User: The target is a bacteriocin immunity protein from Pseudomonadota.

Target sequence: MTRDELVALVARICNGEDTEDHALLRQAQDATPNGEISDLIYWSKRPMTPEEIVDEALKRGEEWRRIQL

Starting nanobody, numbered sequentially: QVQLQESGGGLVQAGGSLRLSCAASERDSIFLGMGWFRQGPGKEREFAAAISESGRSTYYADSVKGRFTISRDNDKNTVYLQMNSLKPDDTAVYYCAAGKNPSRPRELREEEVDYWGQGTQVTVSS

Modelled complex:
């Protein structure tokens, strides 16, 4: 999944298009391992654009892989 | 048919600690938030603490911030509330709560709760 496709997916989630069992969110989580994307969408202390959400999730996933705890 | 079961309530002296647990009867990945509400004698039920699906985002009512810590284990079936520095004003029935679709990202509002536990009594004596 490209970054642009992932941004579009997150935008759909933010627009309330997800299912009751969170099918779109699970796709976004699968695309951003260890990125904490559900927290970024639903628990962020400030509003974030879909682009900011995706870029932060990718950054967190990359940082996790470098640390390897 | 999700059931939430609280445990760990009881009687404790002021300044003491208790740890509440809430176990969900099934593994259920549809909850985006779980948390605790409490209802003191003669008061309305109020929010106390909430935790995200990942366990990494937490939110606390001002009245408990710094004294209570919410956590969950890796399997996401059990949520804990560590209550330290307890005061008589913390006396309440504590309810576990779970919500599928939070409308406010940083909190679990009472109207967003889909499942409630039966409640566990916490009594703090002076």
């Amino acid at each position: 999944m490209t970054r642009d496709e992932l941004v579009a997916l997150v935008a759909r989630i933010c627009n309330g298009e997800d299912t009751e069992d969170h099918a779109l969110l699970r796709q976004a989580q699968d695309a951003t391992p260890n990125g904490e994307i559900s927290d970024l969408i639903y628990w962020s202390k400030r509003p974030m654009t879909p682009e900011e959400i995706v870029d932060e999730a990718l950054k967190r996933g990359e940082e996790w892989r470098r640390i390897q705890l | 048919q999700v059931q939430l079961q609280e445990s760990g309530g009881g009687l404790v002296q002021a300044g003491g600690s208790l740890r509440l647990s809430c176990a969900a009867s099934e593994r259920d990945s549809i909850f985006l938030g779980m948390g605790w509400f409490r209802q003191g004698p003669g008061k309305e039920r109020e929010f106390a603490a909430a935790i995200s699906e990942s366990g990494r985002s937490t939110y606390y009512a001002d009245s408990v911030k710094g004294r209570f810590t919410i956590s969950r284990d890796n399997d996401k079936n059990t949520v804990y509330l560590q209550m330290n520095s307890l005061k008589p004003d913390d006396t309440a029935v504590y309810y576990c709560a779970a919500g599928k679709n939070p409308s406010r990202p940083r909190e679990l509002r009472e109207e967003e709760v889909d499942y409630w536990g039966q409640g566990t009594q916490v009594t703090v004596s002076s």

The structures and effects discussed here come from a prediction model, with no binding measurements behind them.

What does L32->Y do in the binder's CDR1? The leucine touches target H22, L25 and Y42, and makes a backbone hydrogen bond with W43.

Reply: Predicted binding is reduced, so the starting design remains the current lead. The model cannot place this mutant reliably, perhaps because tyrosine is too bulky for the site.

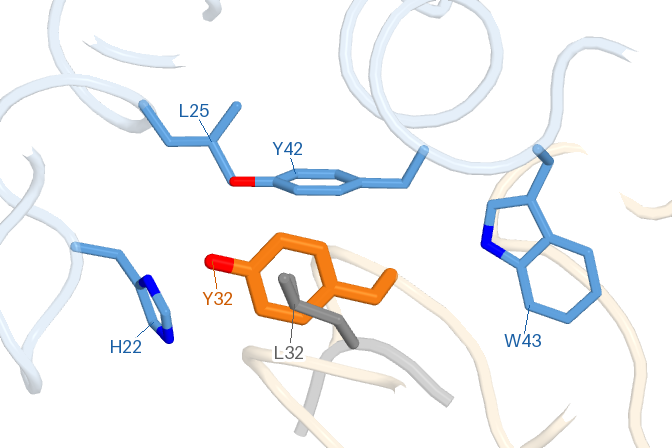
L32->Y beside target H22, L25, Y42 and W43, with the old side chain gray, the new one orange and target residues blue. Only one of the repeated predictions is pictured each time, with dashes for its possible hydrogen bonds; some don't hold up in repeat predictions, and the text doesn't count them.

User: What about I30->F, also in CDR1? I30 touches target D21 and has a backbone hydrogen bond with H22.

Reply: Predicted binding is essentially unchanged, and I30 stays. Phenylalanine makes the same contacts, so the ring apparently adds little.

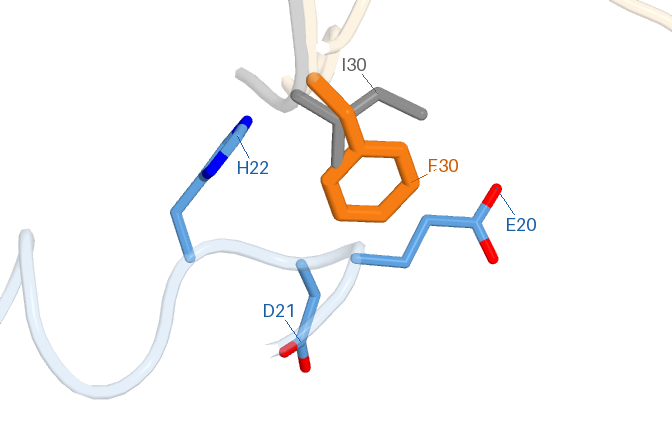
I30->F near target E20, D21 and H22.

User: And S57->Y in CDR2 with K100->N in CDR3? S57 hydrogen-bonds to target D39 and touches W43, while K100 has a backbone hydrogen bond with target H22.

Reply: This mutant outperforms in silico and becomes the current lead. Y57 lies against target D39, W43 and K45 and hydrogen-bonds to R60, and N100 keeps the backbone bond. The ring's broader coverage may outweigh a lost salt bridge between binder E53 and target R26, though neither substitution is tested alone.

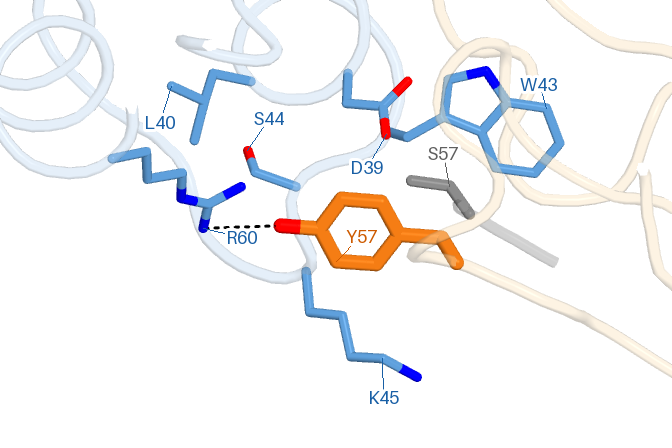
S57->Y with target D39, W43, K45 and R60.

User: What happens with S54->Y in CDR2? The serine touches target E36 and hydrogen-bonds to D39 through both side chain and backbone.

Reply: It is expected to enhance affinity and is carried forward. Y54 keeps the backbone bond, rests against target E36 and D39, and hydrogen-bonds to Q29, probably thanks to its longer reach. Binder R56 and Y59 also gain contacts.

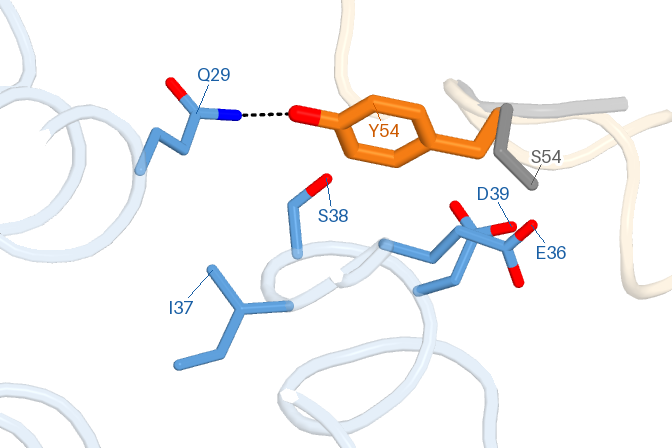
S54->Y with target Q29, E36 and D39.

User: How about N100->Y with P105->K in CDR3? N100 has its backbone bond with target H22, and P105 has no lasting contact.

Reply: Predicted binding is about the same, so neither is kept. Y100 trades the bond for packing against target H22, possibly an even exchange, and K105 finds no steady partner.

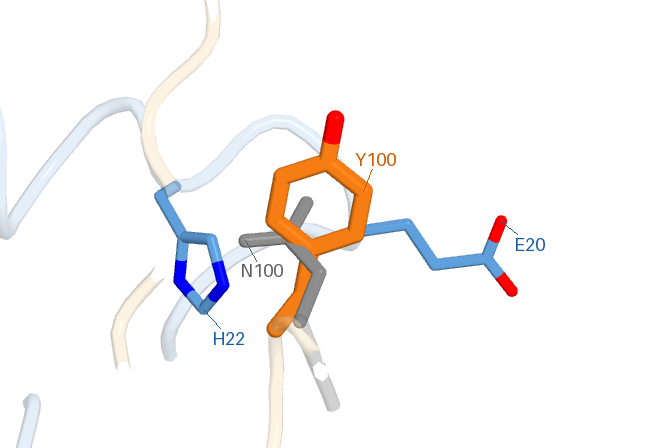
N100->Y near target E20 and H22.

User: What does G99->P do? This CDR3 glycine has no consistent contact with the target.

Reply: The mutant is expected to be a stronger binder and becomes the current lead. P99 only grazes target W43, while binder T58 gains a backbone hydrogen bond with target K45. Proline restricts backbone motion, so it may hold the loop in a suitable shape.

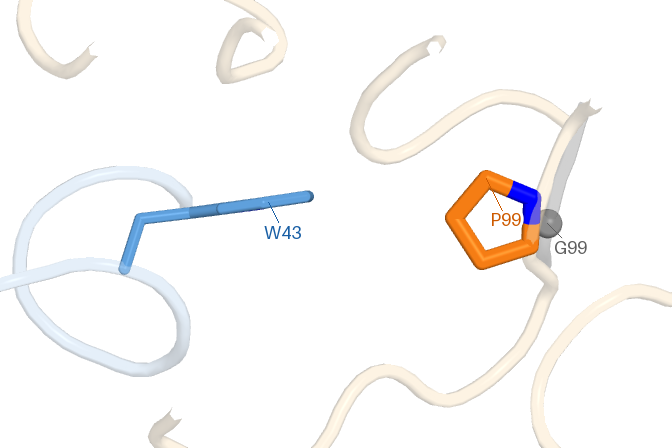
G99->P beside target W43.

User: And L32->I with N101->Q? L32 now touches target H22 and Y42 and keeps its backbone bond with W43. N101, in CDR3, just brushes target Y42.

Reply: Predicted binding is improved, and both are carried forward. I32 preserves leucine's contacts, Q101 settles against target Y42, and binder P99 sits more firmly on target W43. A closer fit around these aromatics is plausible, but the credit cannot be divided.

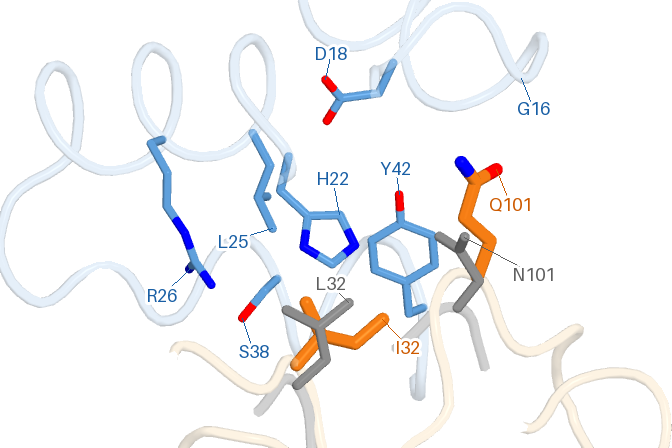
L32->I and N101->Q with target H22, L25 and Y42.

User: What about R104->Q with P105->I in CDR3? R104 touches target I41 and Y42 and hydrogen-bonds to S44 and the backbones of I41 and M48. P105 has no regular partner.

Reply: Predicted binding holds level, and the current lead stays. Q104 only skims target I41, Y42 and P47, and I105 makes no lasting contact. Arginine's hydrogen bonds may be worth less than they appear.

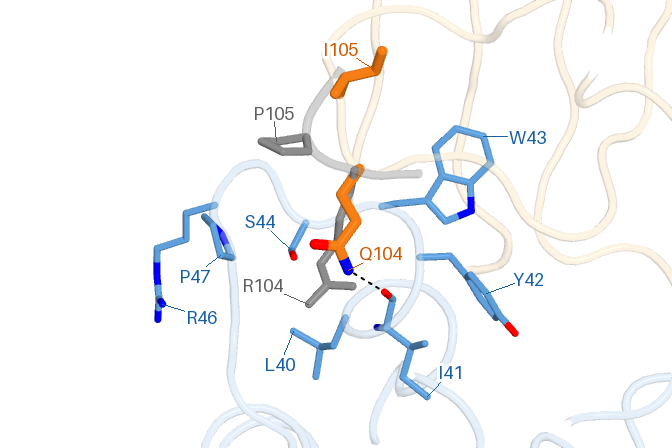
R104->Q and P105->I near target I41, Y42, S44 and P47.

User: What follows from I32->L with Y57->T? I32 contacts target H22, Y42 and W43. Y57 covers target D39, W43, S44 and K45 and hydrogen-bonds to R60.

Reply: This mutant is far less likely to bind, by the model. L32 keeps isoleucine's contacts and adds target L25, whereas T57 retains only W43 and K45. Binder E53 and Y54 also lose their bonds to target Q29. Since earlier leads tolerate leucine, threonine is the likelier cause, though it is not isolated.

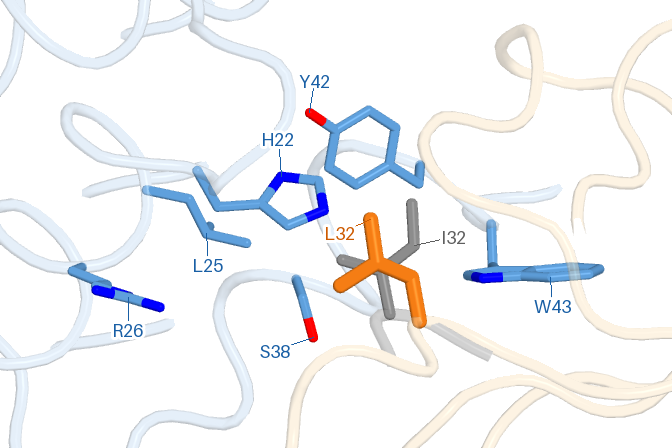
I32->L with target H22, L25, Y42 and W43.

User: How does I30->F fare in the current lead, where I30 only grazes target R26?

Reply: Predicted binding is again unchanged, and I30 remains. F30 makes glancing contact with target D21, H22 and R26, suggesting a peripheral position.

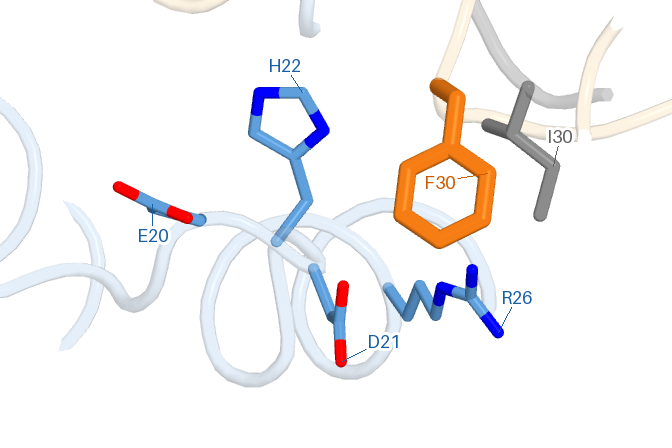
I30->F near target D21, H22 and R26.

User: And Y54->K with R56->E in CDR2? Both original residues contact target D39. Y54 also touches target E36 and hydrogen-bonds to Q29, while R56 forms a salt bridge with target E36 and lies near the likewise positive R60.

Reply: The pair is expected to reduce affinity sharply. K54 loses the bond to target Q29, and E56 replaces the salt bridge with a negative charge beside target E36, probably causing repulsion. Binder Y57 also loses its bond to target R60.

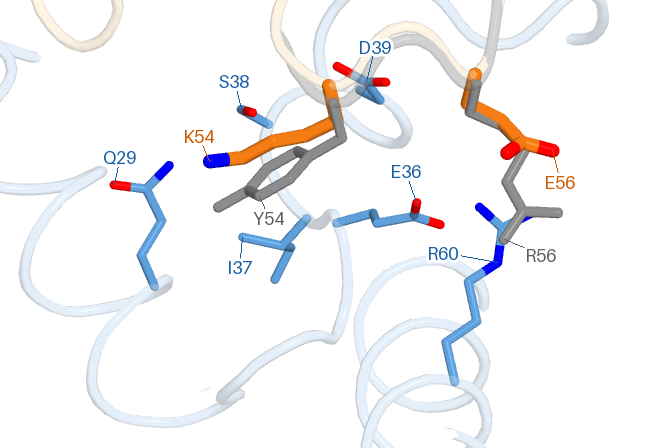
Y54->K and R56->E with target Q29, E36, D39 and R60.

User: What about Y54->K alone, replacing the tyrosine that contacts target Q29, E36 and D39?

Reply: It underperforms in silico, though less severely than the pair, implying that R56->E does additional harm. K54 still touches target E36 and D39, but forms no salt bridge and misses Q29. Tyrosine's shape and hydroxyl seem to matter more here than positive charge.

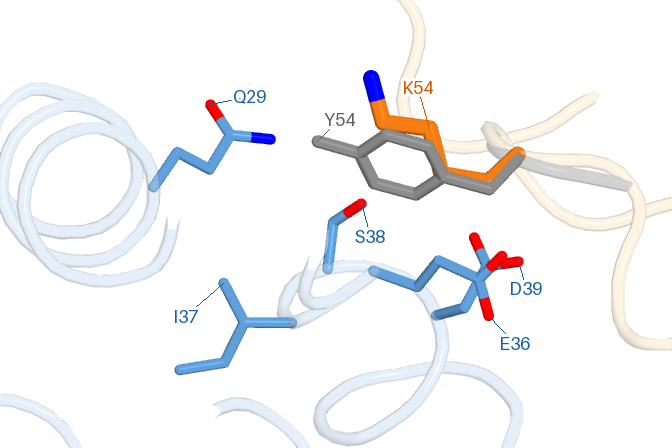
Y54->K with target Q29, E36 and D39.

User: What do E53->R and R104->S do? In the current lead, CDR2's E53 forms a salt bridge with target R26 and hydrogen-bonds to Q29, S38 and, through the backbone, D39. R104 contacts target I41, Y42, S44 and M48.

Reply: The mutant is expected to be a weaker binder. R53 keeps only the backbone bond, and S104 has no stable contact. Putting a positive charge near target R26 may be the larger problem, since position 104 tolerates glutamine, but either substitution could contribute.

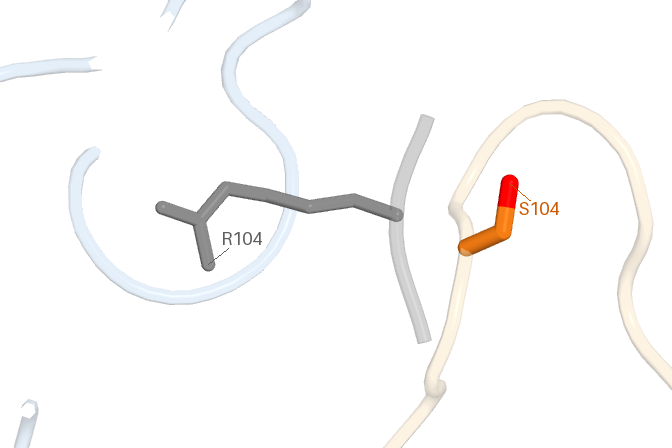
R104->S, with the earlier binder superimposed on the new pose and no target residue near enough to draw.

User: And S52->V in CDR2? The serine hydrogen-bonds to target D39 and nestles against D39 and W43.

Reply: Predicted binding is greatly reduced, and the model finds no dependable placement. Valine has no hydroxyl to offer target D39, and its branching may also crowd the site.

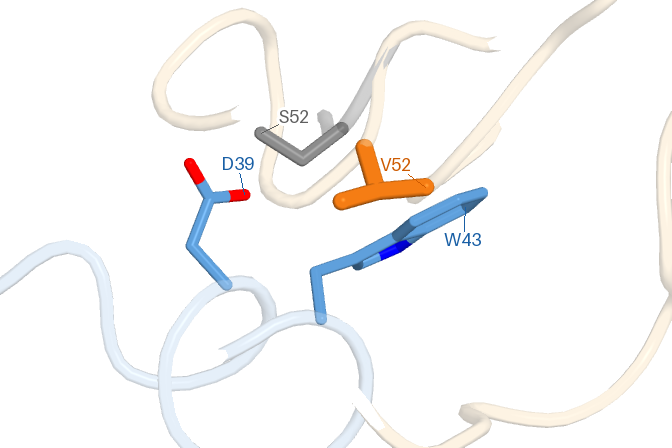
S52->V overlaid on the earlier design's pose, with target D39 and W43.

User: What about Y57->H? The tyrosine spans target D39, W43, S44 and K45 and hydrogen-bonds to R60.

Reply: This is expected to be a much weaker binder. H57 still touches target D39, W43 and S44 and bonds to the W43 backbone, but loses K45 and R60. Like serine and threonine, it seems too short to span the whole patch.

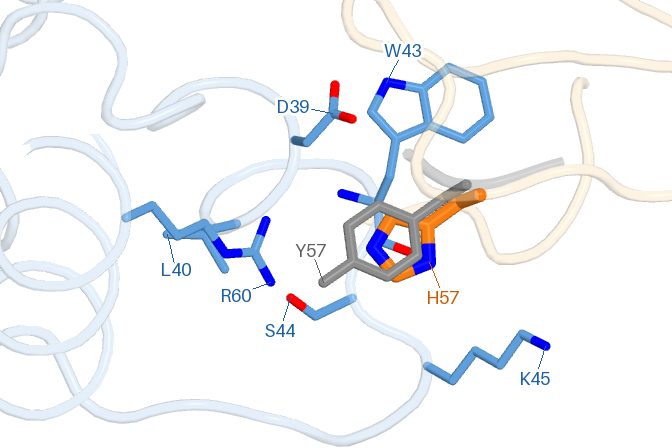
Y57->H with target D39, W43, S44, K45 and R60.

User: What does I32->A do? I32 lies against target H22 and Y42, with a backbone bond to W43.

Reply: It underperforms badly in silico. A32 holds no steady contact, and binder P99 loses its packing against target W43. Alanine probably leaves a gap that leucine and isoleucine fill.

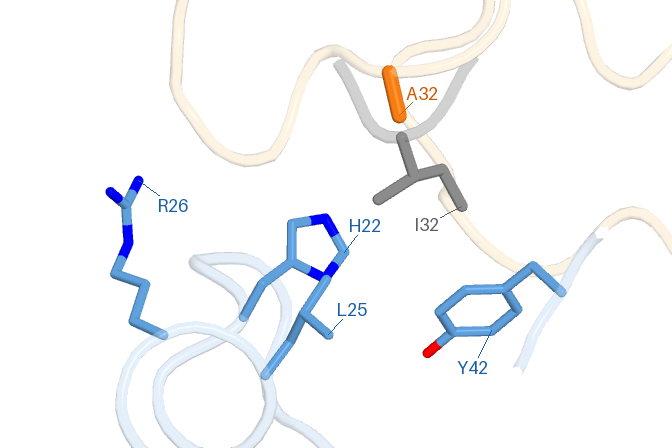
I32->A with target H22, L25 and Y42.

User: How about R104->W? The arginine touches target I41 and Y42 and hydrogen-bonds to I41, S44 and M48.

Reply: Predicted binding is effectively unchanged, so R104 stays. W104 lies along target S44, K45, R46 and P47, while binder R106 picks up target Y42. These contacts may compensate for those lost.

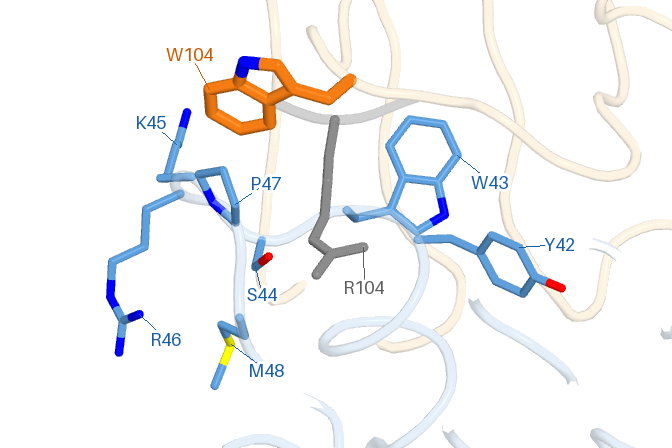
R104->W with target S44, K45, R46 and P47.

User: And S52->A, replacing the serine that hydrogen-bonds to target D39 and touches W43?

Reply: By the model, this mutant is much less likely to bind, and its position on the target is unresolved. Alanine is small, so crowding is an unlikely explanation. Together with valine, it points to the missing hydroxyl.

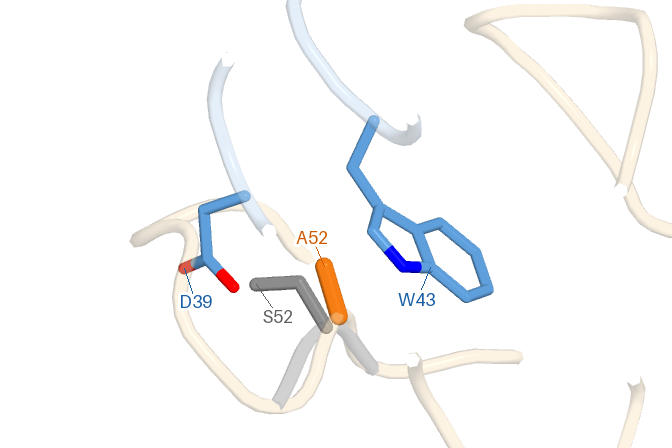
S52->A overlaid on the earlier design's pose, with target D39 and W43.

User: Which design comes out best overall?

Reply: The current lead, carrying L32->I, S54->Y, S57->Y, G99->P, K100->N and N101->Q. Its interface is modelled with confidence, and its predicted binding is greatly improved over the start.

Its sequence is: QVQLQESGGGLVQAGGSLRLSCAASERDSIFIGMGWFRQGPGKEREFAAAISEYGRYTYYADSVKGRFTISRDNDKNTVYLQMNSLKPDDTAVYYCAAPNQPSRPRELREEEVDYWGQGTQVTVSS

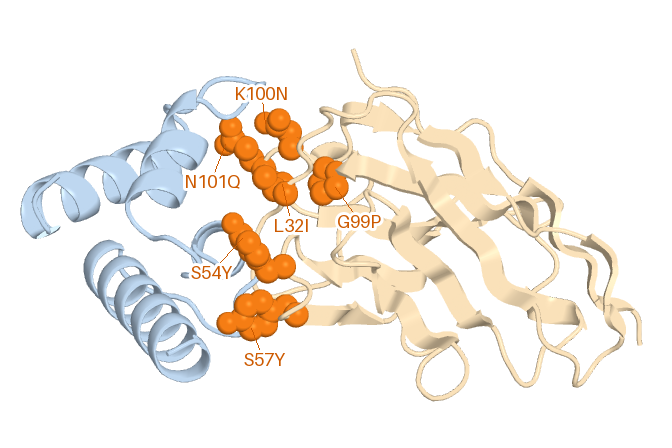
The final complex, with the target pale blue, the binder pale orange and side chains that differ from the start as orange spheres.

User: What does this target want from a binder?

Reply: The predictions favor an interface centered on target D39, Y42 and W43. CDR2 carries much of it, with a small hydroxyl at 52 for target D39, tyrosine at 54 reaching Q29, and tyrosine at 57 stretching from W43 to R60. Complementary charges also appear useful, with binder E53 facing target R26 and binder R56 facing target E36.

Against target H22 and Y42, the model prefers a medium-sized aliphatic side chain at binder position 32. In CDR3 it favors proline at 99, while N100 and Q101 have support only as parts of pairs. Positions 30, 104 and 105 look more tolerant.

The substitutions to avoid, by these predictions, are those that remove the hydroxyl at 52, replace either CDR2 tyrosine at 54 or 57 with the alternatives tried, make 32 tiny or bulky, or reverse the charge at 56 and probably 53.